# A helical minibinder against an archaeal MIP18 family-like protein

The target is a MIP18 family-like domain-containing protein from a Euryarchaeota archaeon, possibly represented here by a single domain.

Target sequence: MKEAHRLLRDRTDPHGYPIRSEDILKSIVITDEGGVSLRVRPRMPHCPCCLFDLSLLSKEFLSSDAIKSVEILVVEIPGASDWNNALSISSSGL

The site centres on a target helix bearing Pro48, Cys49, Leu51 and Phe52. It is flanked by loops carrying Pro14, His15 and Met44 through Cys47, and by a helical stretch carrying Asp82 and Trp83. The 64-residue binder lays two helices across this surface.

Starting design: MTAEEMKAWSRRQNARFKRMFEREMRKAGGSSLERRRLTRLYLMIARLHGRLQRERVAELEAAN

All structures and binding effects described here are computed rather than measured, and may be mistaken. Each variant is built on and compared with the template, the best design so far. Substitutions are always in the binder.

## Methionine 6 to phenylalanine, phenylalanine 17 to glutamine

Met6 has no steady partner, while Phe17 rests on the target's Pro48, Cys49 and Phe52. Together the substitutions push predicted binding upward, and both enter the template. Phe6 reaches target His46, and Gln17 keeps the old ring's partners. The added aromatic contact may help, although neither substitution is tested alone.

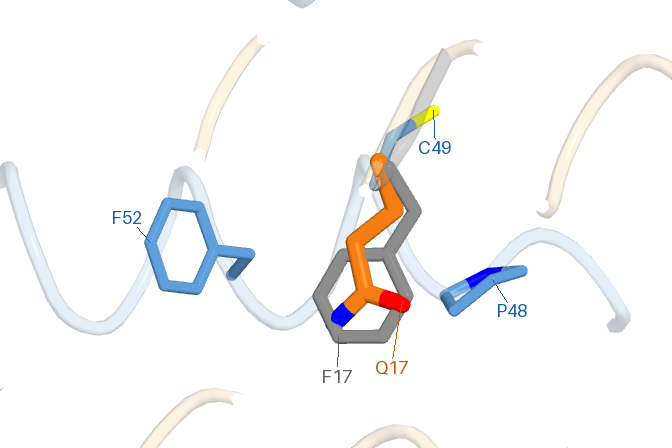
Phenylalanine 17 (gray) to glutamine (orange), with target Pro48, Cys49 and Phe52 (blue). Dashes in these pictures mark polar contacts in a single prediction; some don't hold up in repeat predictions, and the text doesn't count them.

## Glutamine 17 to phenylalanine, glutamate 24 to leucine, isoleucine 45 to valine

All three original residues touch target Phe52, and Ile45 also meets target Pro48 and Leu51. The modeled complex suggests that this variant binds far more loosely. Positions 17 and 24 keep their partners, but Val45 trades target Leu51 and Phe52 for Trp83. The shorter side chain may underfill the hydrophobic centre.

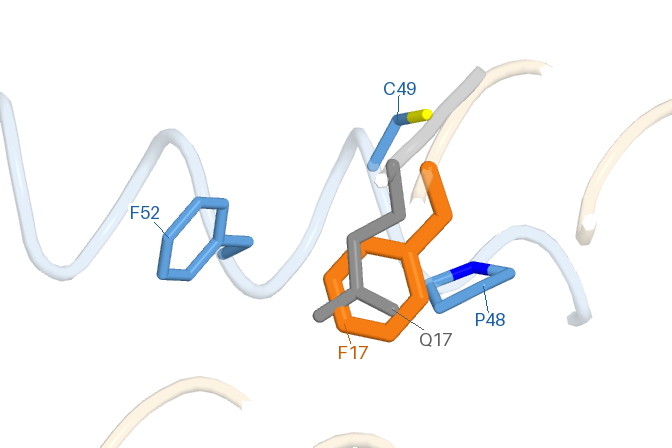
Glutamine 17 to phenylalanine, beside target Pro48, Cys49 and Phe52.

## Arginine 16 to glutamate, glutamate 24 to asparagine

Arg16 hydrogen-bonds to the target's Pro14 backbone and touches its His15 and Cys49; Glu24 lies against target Phe52 and Leu56. This variant probably binds much less strongly. Glu16 makes no stable contact, and Asn24 retains only target Leu56, suggesting that the replacements lack the necessary reach or charge.

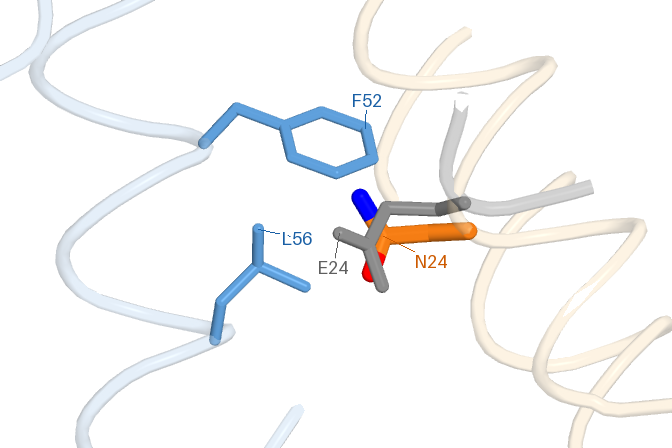
Glutamate 24 to asparagine, with target Phe52 and Leu56.

## Histidine 49 to methionine

His49, on the second helix, sits among the target's His46, Cys47, Pro48, Leu51 and Trp83. The predicted outcome is a gain in binding, and Met49 joins the template. Its partners are the same, so a flexible, nonpolar thioether probably suits this largely hydrophobic pocket better than a polar ring.

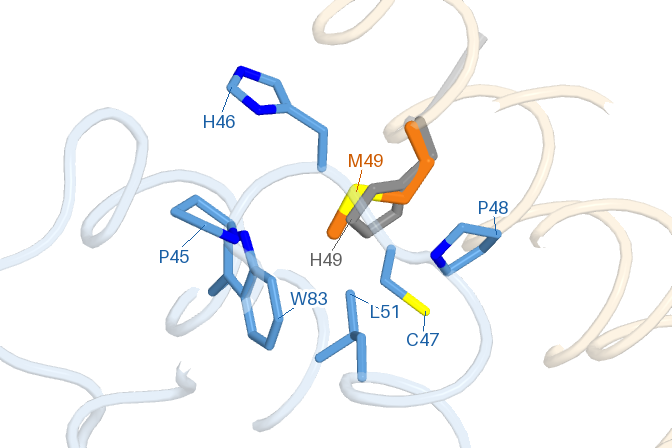
Histidine 49 to methionine, among target His46, Cys47, Pro48, Leu51 and Trp83.

## Glutamine 13 to aspartate, asparagine 14 to aspartate

On the first helix, Gln13 contacts target Cys47 and Asn14 grazes target Pro48. Predicted affinity is severely compromised. Both contacts persist, and Asp13 even adds a hydrogen bond to target His15, so the contacts offer no clear explanation.

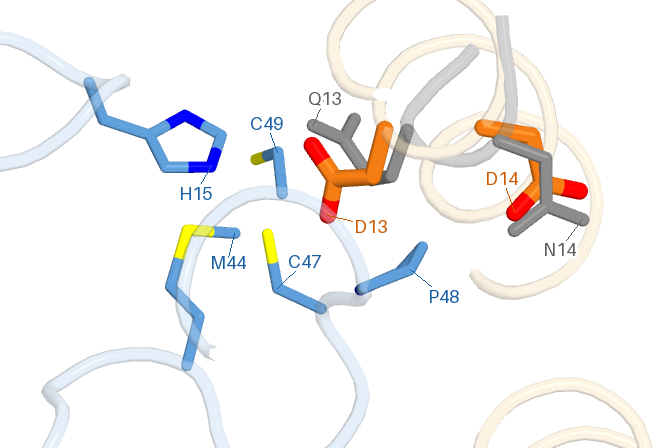
Glutamine 13 and asparagine 14 to aspartate, near target His15, Cys47 and Pro48.

## Glutamine 13 to leucine, glutamine 17 to leucine

These glutamines cover the target's Cys47, Pro48 and Cys49. Following the substitutions, computed binding is reduced. The leucines keep those partners and Leu17 adds target Phe52, but the binder's Trp9 loses target His46 and Cys47. That neighbouring loss may outweigh the extra hydrophobic contact.

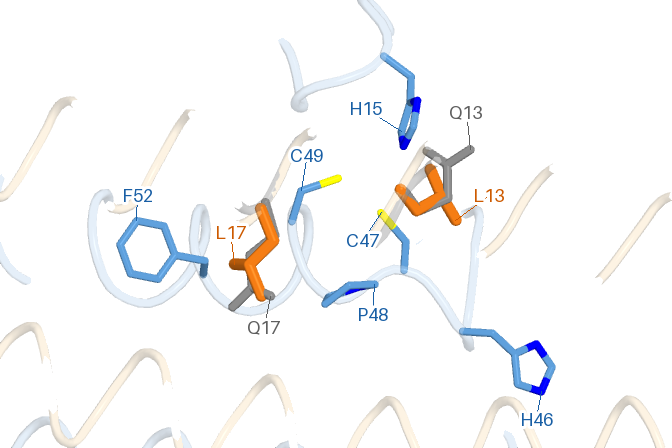
Glutamines 13 and 17 to leucine, with target Cys47, Pro48, Cys49 and Phe52.

## Glutamine 13 to asparagine, asparagine 14 to aspartate

Gln13 again starts against target Cys47, with Asn14 at the edge of target Pro48. This pair moves expected binding downward. Asn13 keeps its predecessor's contact and hydrogen-bonds to target His15. The loss is smaller than with two aspartates, suggesting that negative charge at position 13 is costly in this template.

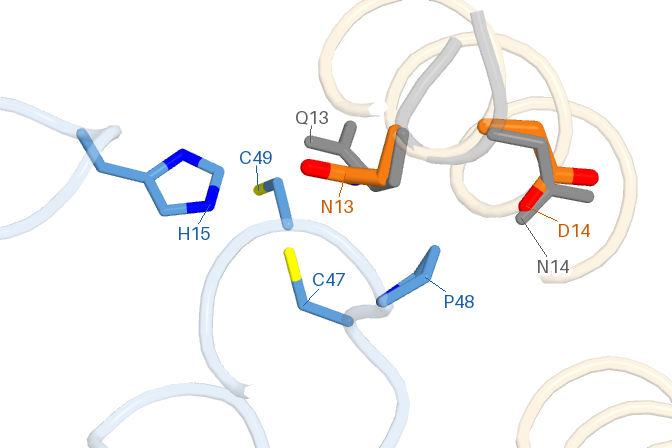
Glutamine 13 to asparagine and asparagine 14 to aspartate, near target His15, Cys47 and Pro48.

## Methionine 49 to glutamine, leucine 52 to serine

Met49 fills its pocket, while Leu52 brushes the target's His46, Asp82 and Trp83. The model suggests that the substitutions loosen binding. Gln49 hydrogen-bonds to the target's Pro45 backbone and Ser52 to its His46, but position 49 gives up target His46, Cys47 and Trp83. The new bonds apparently cannot repay the lost nonpolar packing.

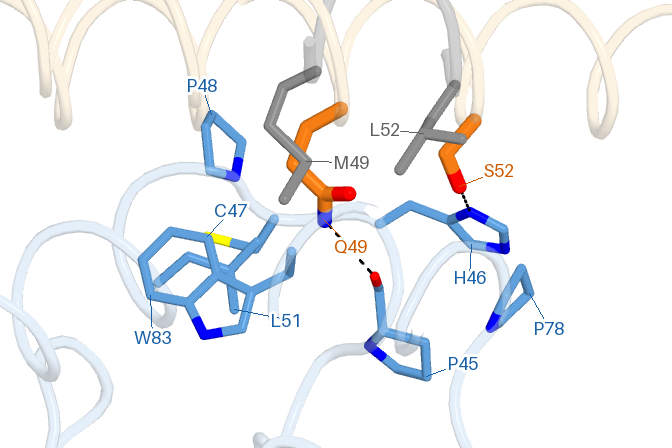
Methionine 49 to glutamine and leucine 52 to serine, with target Pro45, His46 and Trp83.

## Leucines 48 and 52 to glycine, glutamine 53 to aspartate

Leu48 leans on target Asp82, Leu52 skims the site's edge, and Gln53 hydrogen-bonds to the target's His46 backbone. The variant probably binds far less strongly. Gly48 has no lasting contact, Asp53 loses the hydrogen bond, and Met49 leaves target Leu51. Two glycines may also destabilize the helix.

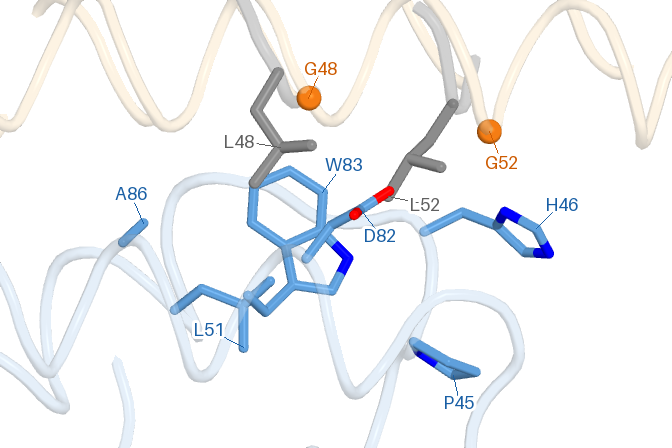
Leucines 48 and 52 to glycine, opposite target His46, Asp82 and Trp83.

## Tryptophan 9 to leucine, phenylalanine 21 to leucine, isoleucine 45 to tryptophan

Trp9 covers target Met44, His46 and Cys47, while Phe21 and Ile45 share target Phe52. The computed outcome is a large loss of binding. Leu9 loses the loop, Leu21 keeps its partner, and Trp45 shifts from target Pro48 toward Ser55 and Ser90. Its bulk may displace the binder's Leu41, which loses target Phe52 and Ser55.

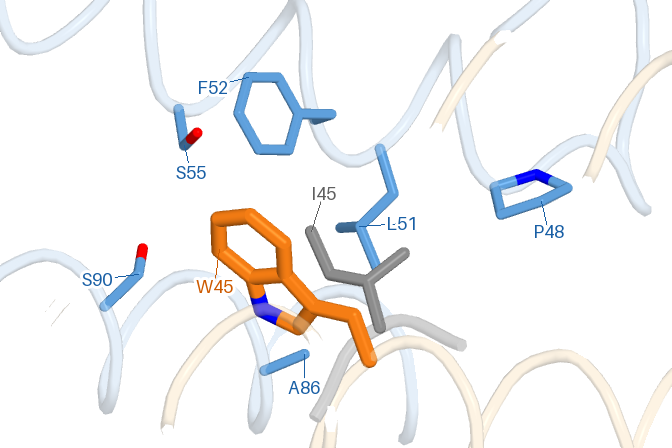
Isoleucine 45 to tryptophan, with target Pro48, Leu51, Phe52, Ser55 and Ser90.

## Arginine 16 to isoleucine, glutamine 17 to tryptophan, methionine 20 to tyrosine

Arg16 hydrogen-bonds to target His15, Gln17 touches target Pro48 and Cys49, and Met20 spans target Pro14, Cys49, Phe52 and Asp53. Modeled affinity is badly compromised. Trp17 gains target Phe52, but Ile16 disengages and Tyr20 loses target Phe52 and Asp53. Long, flexible side chains may fit positions 16 and 20 better.

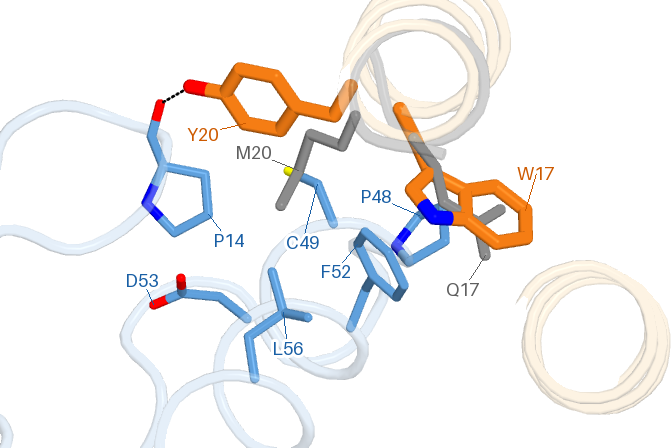
Methionine 20 to tyrosine and glutamine 17 to tryptophan, with target Pro14, Cys49, Phe52 and Asp53.

## Glutamine 13 to aspartate

Gln13, which touches target Cys47, is now replaced alone. Following this substitution, predicted binding is greatly reduced. Asp13 keeps that contact, adds target Pro48 and hydrogen-bonds to target His15. These gains do not explain the loss; stripping water from a carboxylate may be costly among this template's neighbouring side chains.

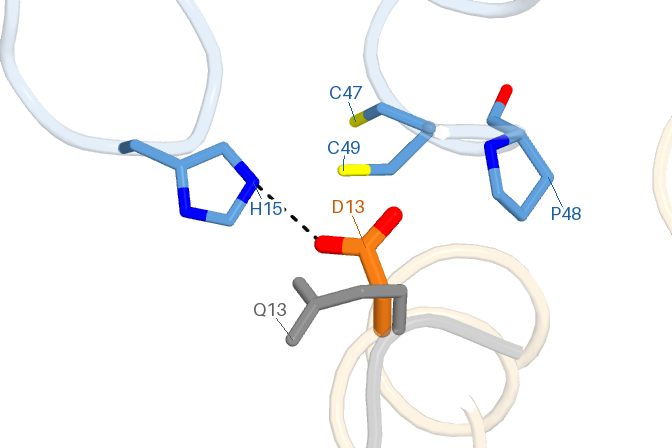
Glutamine 13 to aspartate, beside target His15, Cys47 and Pro48.

## Glutamate 24 to isoleucine

Glu24 lies across target Phe52 and Leu56. The substitution pushes modeled binding downward. Ile24 keeps both partners, although the binder's Met20 loses target Pro14. Glutamate may suit this position because its unbranched stem provides packing while its charged tip stays in water.

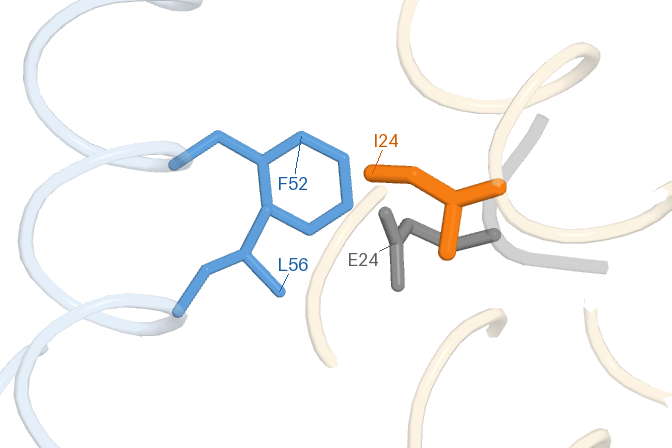
Glutamate 24 to isoleucine, against target Phe52 and Leu56.

## Tryptophan 9 to threonine, glutamate 24 to leucine, methionine 49 to leucine

Trp9 and Met49 both contact target His46 and Cys47, and Glu24 meets target Phe52 and Leu56. Modeling suggests much looser binding. The variant cannot be placed reliably on the target, so no particular contact can be blamed.

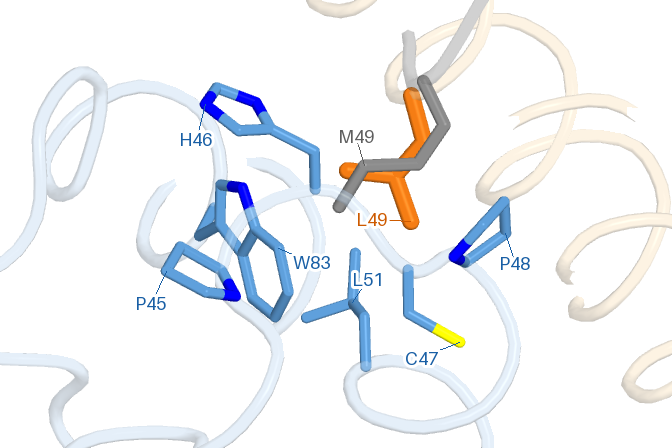
Methionine 49 to leucine, with target His46, Pro48, Leu51 and Trp83.

## Phenylalanine 21 to tyrosine

Phe21 rests against target Phe52. The tyrosine variant probably binds about as strongly, and the template keeps Phe21. Tyr21 only grazes the target ring while the binder's Gln17 regains contact with it, changes that may offset each other.

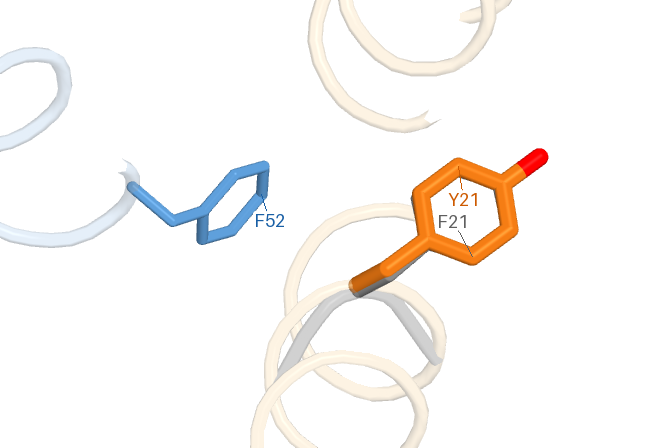
Phenylalanine 21 to tyrosine, beside target Phe52.

## Tryptophan 9 to glutamine, glutamine 13 to aspartate, glutamine 17 to histidine

Trp9 touches target Met44, His46 and Cys47; Gln13 shares target Cys47; and Gln17 meets target Pro48 and Cys49. The predicted result is a gain in binding, and all three substitutions enter the template. Gln9 retains only target Met44, Asp13 stays on target Cys47, and His17 adds target Phe52.

Aspartate 13, strongly unfavorable alone, is thus accommodated in combination. Replacing the bulky tryptophan one turn away may leave the carboxylate better hydrated, or His17 may compensate, but no variant separates these possibilities.

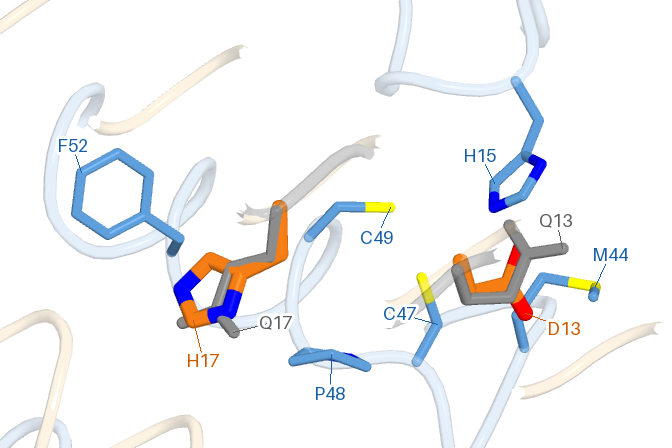
Glutamine 17 to histidine and glutamine 13 to aspartate, with target Cys47, Pro48, Cys49 and Phe52.

## Arginine 16 to lysine

Arg16 touches target Pro14 and Cys49 and hydrogen-bonds to target His15. Predicted affinity is essentially unaltered, and the template keeps arginine. Lys16 preserves the packing and bonds to the target's Pro14 backbone instead, suggesting that either long, positive side chain can serve.

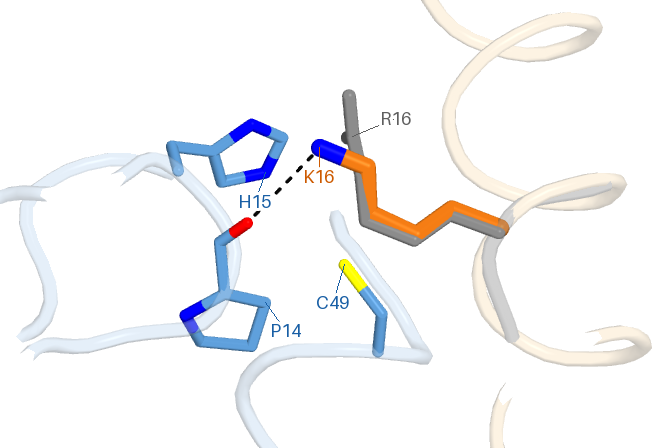
Arginine 16 to lysine, with target Pro14, His15 and Cys49.

## The resulting design

The best design carries Phe6, Gln9, Asp13, His17 and Met49, and is predicted to bind far better than the starting design, with a confidently modeled interface.

Final sequence: MTAEEFKAQSRRDNARHKRMFEREMRKAGGSSLERRRLTRLYLMIARLMGRLQRERVAELEAAN

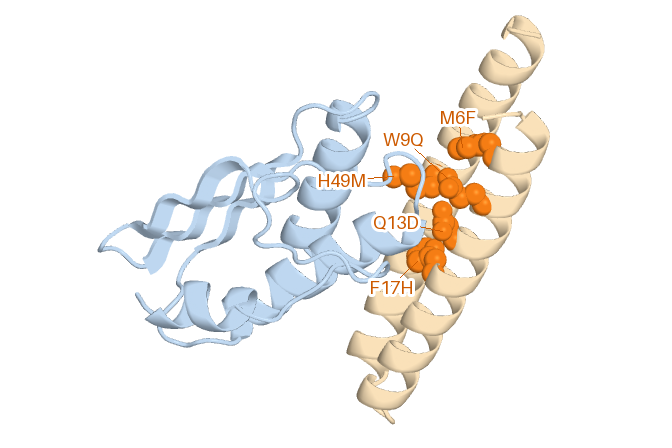
The final complex, with the target pale blue, the binder pale orange and side chains that differ from the start as orange spheres.

## What the target wants from a binder

The predictions favor a nonpolar centre, with binder Met20, Leu41, Ile45 and Met49 covering the target helix around Pro48, Leu51 and Phe52. Methionine at position 49 is the only gain traced to a single substitution.

Around this centre, they favor a long, positive hydrogen-bond donor at binder position 16, glutamate at 24, and either phenylalanine or tyrosine at 21. Binder Phe6 and Gln53 engage target His46, and binder Arg51 forms a salt bridge with target Asp82, although none is tested alone. Binder Gln9, Asp13 and His17 are favored as a set.

The predictions disfavor introducing Asp13 by itself, along with combinations that shrink or greatly enlarge binder Ile45, put glycines in the second helix, or trade the packing of binder Met49 for hydrogen bonds.